Substitutions in a minibinder against a DUF4254 protein

The target was a bacterial DUF4254 domain-containing protein.

Target sequence: MEPGNCLRITTLASGWRDKDSVLLHACFQLLGDFLAQELDESQPDADSSHRAAHAELRELHQWWMAKRGAEVPNEADYAVENAKLKRLIDLRWAMWT

Starting minibinder, 63 residues: GPSRAEALRRFMEESPDFKRFVKAIADALRAGSESRYSPRWVAFLQERAQRKFEGYLRRLAAQ

The predicted pose of the binder on its target:
């Protein structure tokens, strides 16, 4: 298996896309890859703060799975997307096992 | 080169983002006060769609 440095965005059709959309989909693709390929395959972590961060990462991914690609966002949707992206950045310290 | 109308049709087929923006704008205008998009947001989407289409037209002219 190659190192996990290749990102494939599976939630955007081919063709040119605006980068605000690409940024959103790329970040959440990395989150999904981390959860499926690393966290789900790891041993339970004894560190309670690391476990709590991982639980929140799973909640972010659940939000993404429920909404991704449904409709063009309205202003409120766009603000929520920004808030989720900011939270993901704040939790990136825990995106390892 | 293609007419503006034909270029618009081609771009709708080639760009999922553009197609979705145009559809969202049309749906918002049809829904009026019941739309999930505010008038300000519709204006924002219209400006984005127009700028994307103008960019497409410039690319066609450069070929």
């Amino acid at each position: 298996m190659e190192p996990g440095n290749c990102l494939r965005i599976t939630t955007l059709a081919s063709g040119w896309r605006d980068k605000d959309s690409v940024l959103l989909h790329a970040c959440f693709q990395l989150l999904g890859d981390f959860l499926a390929q690393e966290l789900d395959e790891s041993q339970p972590d004894a560190d309670s703060s690391h476990r709590a961060a991982h639980a929140e990462l799973r909640e972010l991914h659940q939000w993404w799975m429920a909404k991704r690609g449904a409709e063009v966002p309205n202003e409120a949707d766009y603000a929520v997307e920004n808030a989720k992206l900011k939270r993901l950045i704040d939790l990136r310290w825990a995106m390892w096992t | 080169g293609p007419s503006r109308a034909e270029a618009l049709r081609r771009f709708m087929e080639e760009s999922p983002d553009f197609k979705r923006f145009v559809k969202a704008i049309a749906d918002a205008l049809r829904a009026g006060s019941e739309s999930r998009y505010s008038p300000r947001w519709v204006a924002f989407l219209q400006e984005r769609a127009q700028r994307k289409f103008e960019g497409y037209l410039r690319r066609l002219a450069a070929q």

Every structure and outcome described here came from computational prediction, and no binding was measured.

The first variant carried F21E, in the binder's second helix, where the phenylalanine had rested against target V72. It ranked better than the starting design and became the parent sequence. The glutamate only grazed V72, and binder R48 lost its salt bridge to target D18. However, binder E14 and S15 gained hydrogen bonds to the backbone of target W16, with S15 also packing against that residue. The benefit may have come from this adjustment elsewhere in the interface.

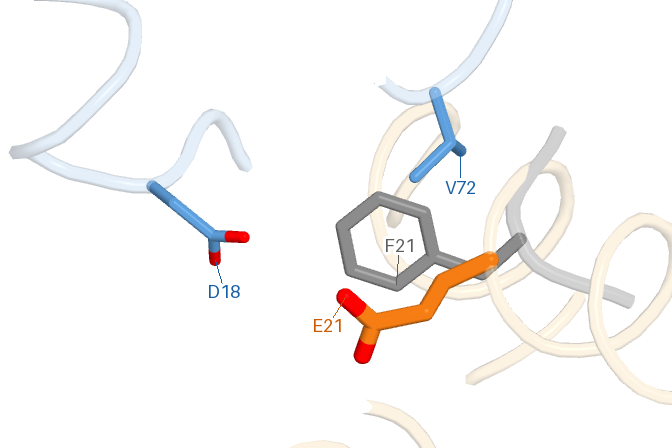
F21E near target D18 and V72, with the old side chain in gray, the new one in orange and target residues in blue. Dashes in these pictures mark polar contacts in a single prediction; some don't hold up in repeat predictions, and the text doesn't count them.

The next variant combined D17Y, R20V, E21I and R36N. In the second helix, D17 had made a salt bridge to target R17 and a hydrogen bond to the target D18 backbone, R20 had bonded to the backbone of target A70, and E21 had brushed target V72. R36, in the following loop, had paired with target E71 and D77 and hydrogen-bonded to target V72 and N74. This variant ranked far worse than the parent sequence and could not be placed reliably on the target. Removing charge pairs from separate parts of the interface was a plausible cause, though no substitution could be singled out.

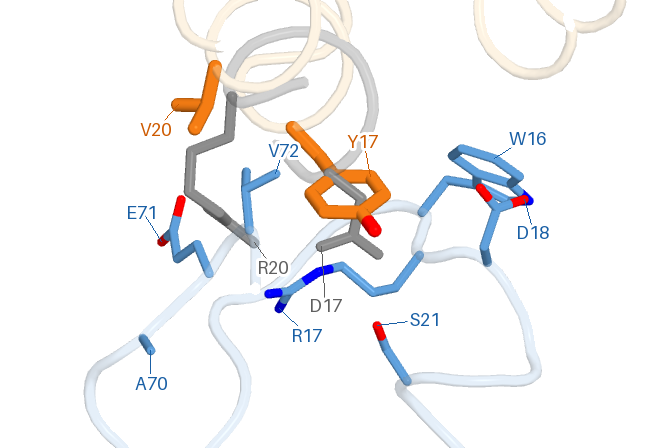
D17Y and R20V, with target W16, R17, D18, S21 and A70 to V72.

F11L shortened a side chain in the binder's first helix that had made only glancing contact with target W16. The variant ranked far worse, and no dependable binding arrangement emerged. So slight a contact did not explain the result. The ring may have supported the binder's own packing in this sequence.

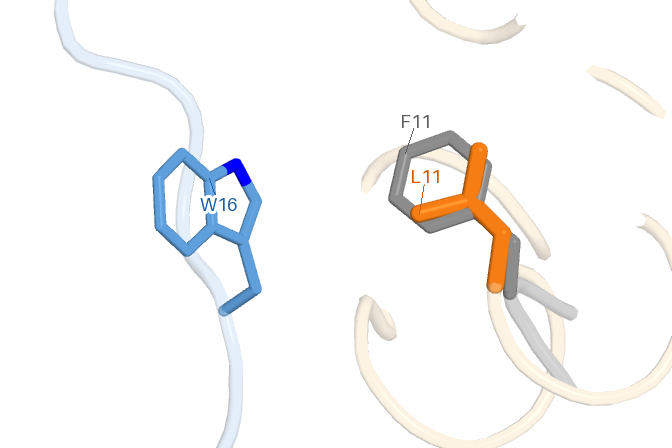
F11L beside target W16.

R20A removed a second-helix arginine that had hydrogen-bonded to the backbone of target A70 while lying close to target R17. It ranked better, and the parent sequence now carried both F21E and R20A. The alanine just reached target V72. Relief of repulsion between the arginines probably outweighed the lost hydrogen bond, and alanine is also well suited to a helix.

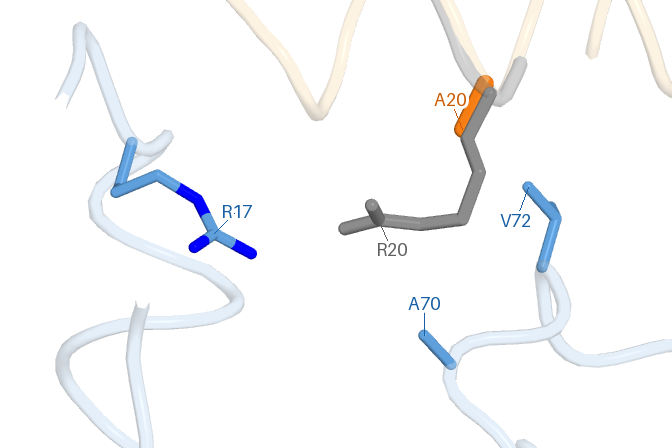
R20A with target R17, A70 and V72.

A20R was then paired with L45K. Binder A20 had lightly touched target V72, and L45, in the third helix, had packed against the same valine. The pair ranked far worse, leaving the binder's placement uncertain. Restoring R20 presumably brought back the repulsion, but earlier designs had docked with that arginine present. That pointed to L45K for the loss of a defined complex, probably because it put a charge against a hydrophobic side chain.

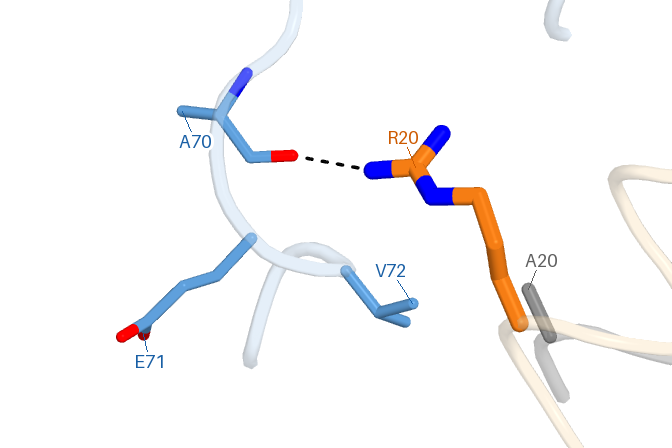
A20R with target A70, E71 and V72.

L8F in the first helix, S33G and E34G in the loop after the second, and Q50E in the third were tried together. None of the original residues had been in steady contact with the target. The combination ranked better, and all four substitutions entered the parent sequence. The replacements made no lasting target contacts either, and binder L45 lost its packing against target V72, so the contacts did not account for the gain. Changes in internal packing, loop conformation or overall charge were possible, but their effects could not be separated.

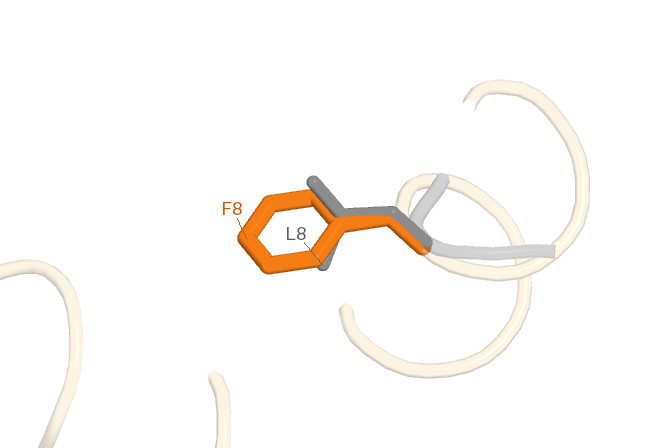
L8F, with no target residue close enough to be drawn.

Another variant contained P2L near the binder's N terminus, A26L and L29E in the second helix, and R36K. Of the residues replaced, only R36 had engaged the target, at E71, V72, N74 and D77. The result ranked far worse. Lysine kept the salt bridge to target E71 but lost the one to D77, along with the contacts to V72 and N74. This suggested that a positive charge could not stand in for arginine's broad guanidinium group, which can bond to several partners at once. The other substitutions might also have disturbed the fold.

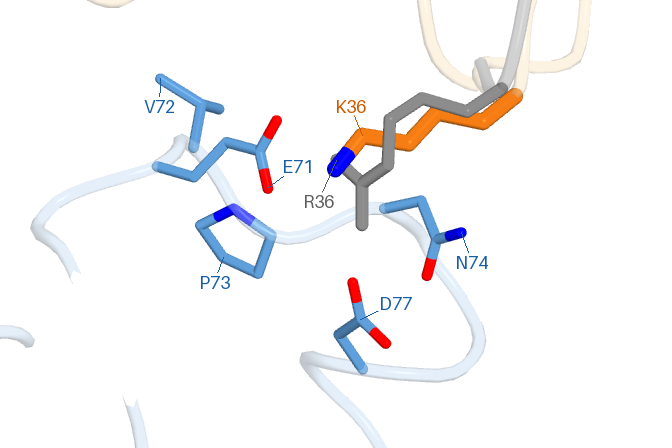
R36K with target E71, V72, P73, N74 and D77.

M12A, S15D, E21Q and K23E came next. S15, in the loop between the first two helices, had packed against target W16 and bonded to its backbone. E21 had skimmed target V72, while M12 and K23 had no regular partners on the target. This set ranked worse than the parent sequence. Binder D15 stayed against W16 but lost the hydrogen bond and sat near the like charge of target D18. The backbone bond from binder E14 to W16 and the packing of binder R59 there also disappeared. Binder Q21 gained a hydrogen bond to D18 and L45 returned to V72, but these apparently did not make up for the looser fit around W16.

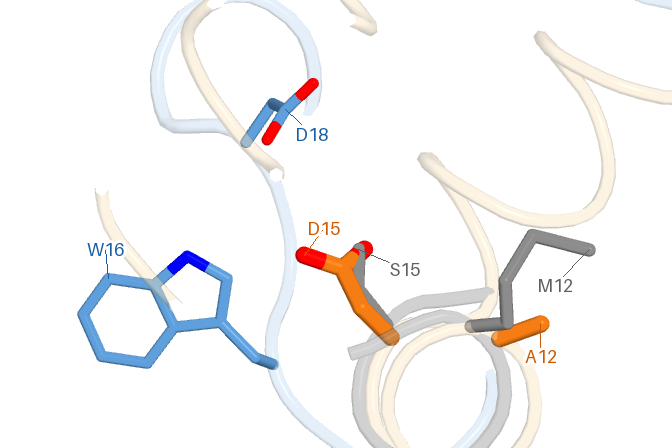
S15D and M12A, with target W16 and D18.

Y37H changed the loop residue beside binder R36. The tyrosine had lain against target V72 and N74 and hydrogen-bonded to the V72 backbone. With histidine, the design ranked far worse. The packing remained, but the hydrogen bond was gone. The shorter ring probably could not reach the backbone as the tyrosine hydroxyl had, which suggested that aromatic contact alone was insufficient here.

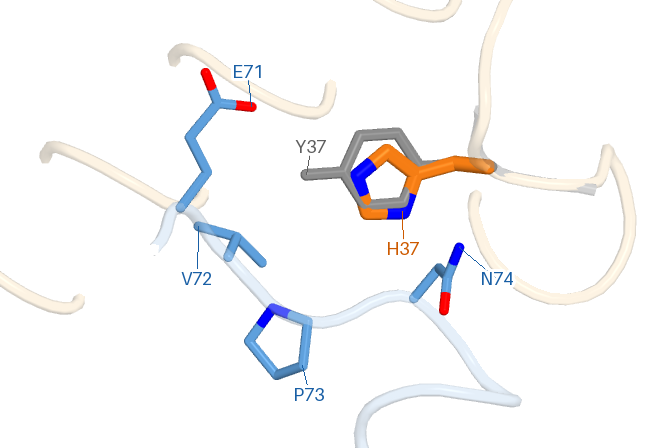
Y37H with target E71, V72, P73 and N74.

The following variant combined P16Q, D17W, R36L and R40N. At the start of the second helix, P16 had rested on target G15 and R17, and D17 had engaged target R17 and D18. R36 had bridged target E71 and D77, whereas R40 in the third helix had no stable target contact. It ranked far worse, and the prediction did not settle on a complex. Tryptophan and leucine could not reproduce the salt bridges they replaced, a likely contribution, although the four substitutions were not tested apart.

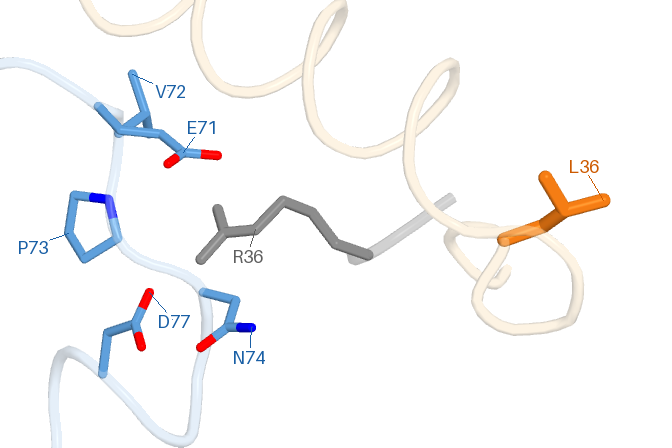
R36L, with the variant laid onto the earlier design's pose, beside target E71 to N74 and D77.

P16V and W41Y were introduced together. P16 had contacted target G15 and R17. W41, in the third helix, had hydrogen-bonded to the backbone of target P73 and lain across target N74, E75 and Y78. The variant ranked far worse. Binder V16 kept the R17 contact, lost G15 and made a backbone hydrogen bond with target W16, while binder S15 lost its own bond to W16. Y41 retained the P73 bond and packed against P73 to E75, but no longer against Y78. New hydrogen bonds from binder D17 to target S21 and from binder R48 to Y78 did not compensate. Losing either proline's rigidity or tryptophan's larger surface could have been responsible.

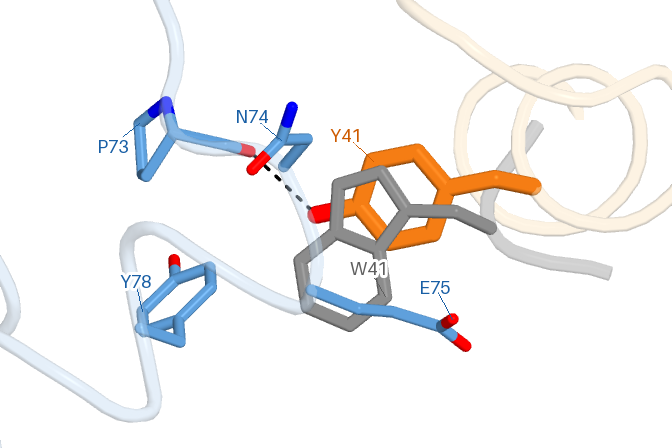
W41Y with target P73, N74, E75 and Y78.

A43E placed a glutamate at a third-helix position that had no consistent contact with the target. The variant ranked about level with the parent sequence and was not carried forward. E43 found no steady partner either, although binder L45 regained its contact with target V72. The position probably faced solvent, where a charge is easily accommodated.

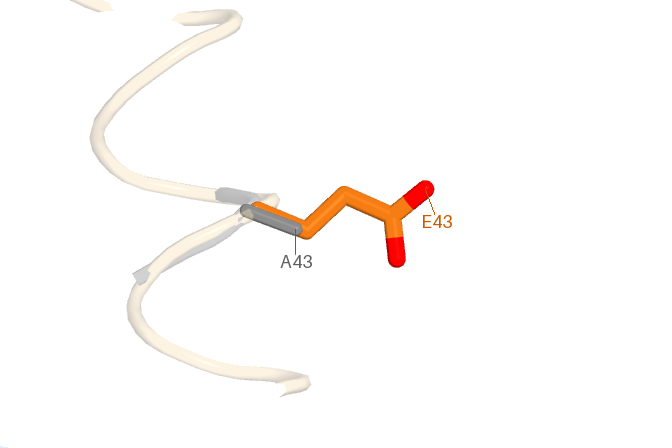
A43E, with no target residue near enough to be shown.

S15D was tried again, now with D27A, A31G and R36S. S15 had bonded to the target W16 backbone and R36 had engaged target E71, V72, N74 and D77, while the two second-helix residues had no steady target contacts. This combination ranked far worse and yielded no trustworthy placement. A short, neutral serine at position 36 could not have supplied the arginine's salt bridges. S15D and a helix-loosening glycine may have added to the cost.

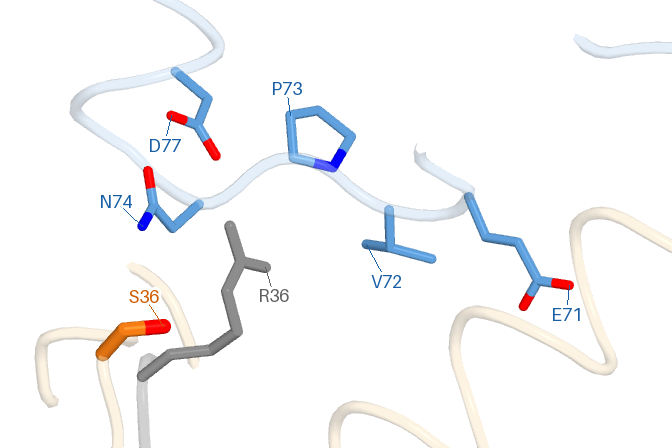
R36S with target E71, V72, P73, N74 and D77.

R36E, made alone, reversed the charge of the loop residue that had paired with target E71 and D77 and bonded to target V72 and N74. It ranked far worse. The glutamate retained only a faint contact with N74, and new packing of binder A20 against E71 and binder L45 against V72 did not offset the loss. This variant isolated position 36. Together with the earlier asparagine, lysine, leucine and serine variants, it suggested that this acidic site favored both the charge and the hydrogen-bonding geometry of arginine.

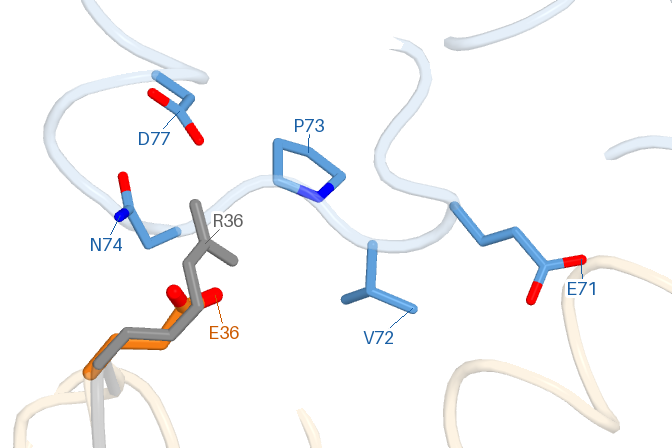
R36E with target E71, V72, P73, N74 and D77.

D17H replaced the second-helix aspartate that had formed a salt bridge with target R17 and a hydrogen bond to the backbone of target D18. The design ranked far worse than the parent sequence. Histidine gave up those interactions and leaned on target W16, while binder E14 and S15 lost their contacts there. Like charges also came together, with binder E21 near target D18 and binder R59 near target R17. The small acidic side chain had probably kept this end of the interface aligned, despite its own proximity to the charge of D18.

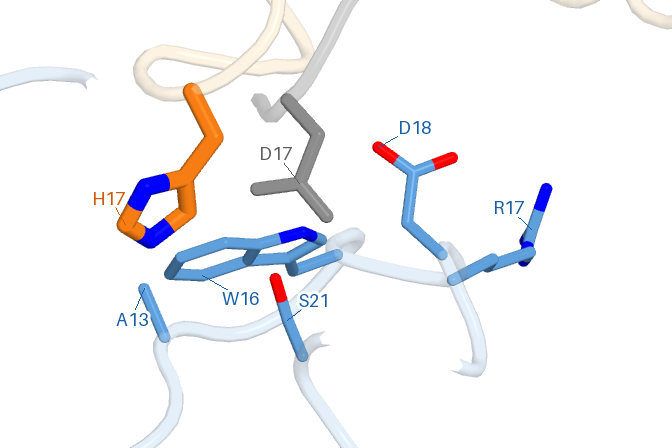
D17H with target A13, W16, R17, D18 and S21.

F11L was then combined with A49V in the third helix. F11 had only brushed target W16, and A49 had no persistent target contact. The pair ranked better, and both substitutions joined the parent sequence. Neither new side chain steadily touched the target, but binder E21 and L45 now packed against target V72, with E21 also approaching the like charge of target D18. A larger residue at 49 may have compensated for a smaller one at 11 within the binder. F11L alone had ranked far worse, but in a sequence that also lacked R20A, L8F, S33G, E34G and Q50E, so the reversal could not be credited specifically to A49V.

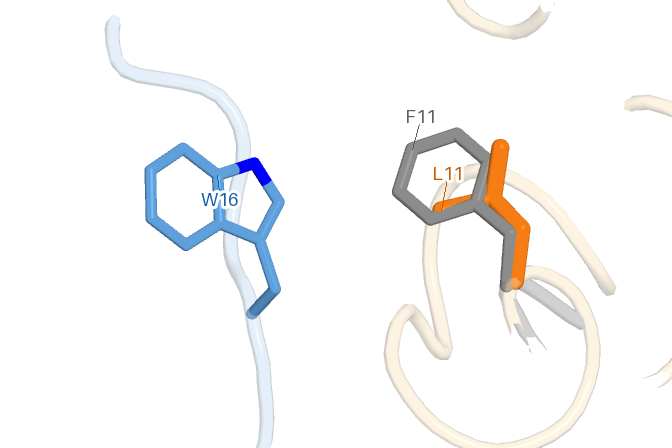
F11L with target W16.

W41Y was made on its own in this parent sequence, where the tryptophan had bonded to the target P73 backbone and covered target N74, E75 and Y78. The variant ranked far worse. Tyrosine again kept the hydrogen bond and packed against P73, N74 and E75 while losing Y78. With no accompanying substitution, the likeliest explanation was that the larger indole ring was needed to span the distance from P73 to Y78.

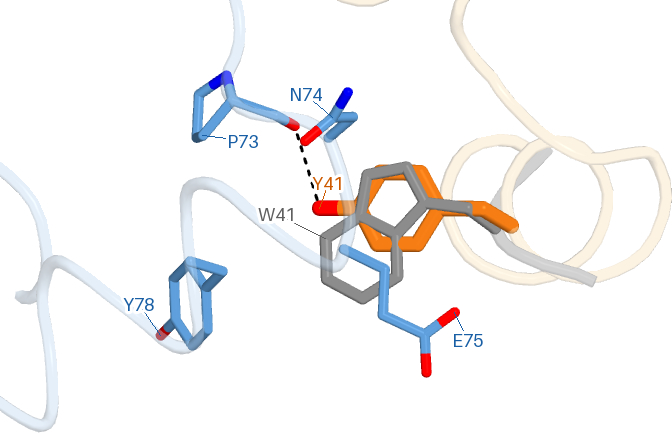
W41Y beside target P73, N74, E75 and Y78.

R48H changed a third-helix arginine that had formed salt bridges with target D18 and D20. It ranked far worse, and no reliable complex was predicted. Histidine is shorter and mostly uncharged at neutral pH, so it probably could neither span these aspartates nor complement their charge.

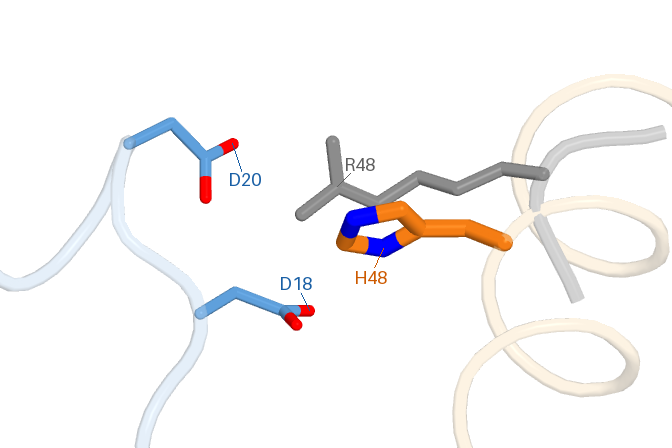
R48H with target D18 and D20.

The best design overall was the parent sequence established by F11L and A49V. It carried L8F, F11L, R20A, F21E, S33G, E34G, A49V and Q50E, ranked far better than the starting design, and had a confidently predicted interface.

Final sequence: GPSRAEAFRRLMEESPDFKAEVKAIADALRAGGGSRYSPRWVAFLQERVERKFEGYLRRLAAQ

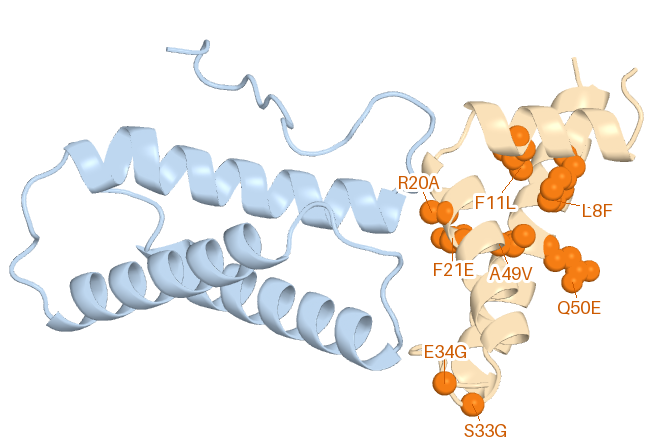
The whole final complex, with the target in pale blue, the binder in pale orange and side chains that differ from the start as orange spheres.

The predictions favored a binder that engaged two stretches of the target, G15 to D20 and E71 to Y78, by complementing their charges and hydrogen-bonding to their exposed backbone. Along the first stretch, they favored an aspartate at binder position 17 for target R17 and the D18 backbone, and a long, positive arginine at 48 for target D18 and D20. The binder's E14 backbone, the small hydroxyl side chain of S15 and the ring of P16 fitted along target G15 to R17, although positions 15 and 16 were changed only in combinations. Binder K52 also paired with target D18 but was never varied.

Along the second stretch, the favored binder residues were an arginine at 36 between target E71 and D77, a tyrosine at 37 to reach the target V72 backbone, and a tryptophan at 41 to extend from target P73 to Y78. Binder E21, A24 and L45 packed around V72, and binder R40 paired with target E75 in the final model. Alanine was preferred to arginine at binder position 20, and glutamate to phenylalanine at 21.

The predictions argued against an extra positive charge near target R17, an acidic residue at binder position 36 and, less directly, a charge at 45 or an acid at 15. Even the conservative-looking Y37H and W41Y were costly. Every improvement in predicted binding left the main anchoring residues intact and came from substitutions at the edge of the interface or away from it, where the effect could depend on the rest of the sequence.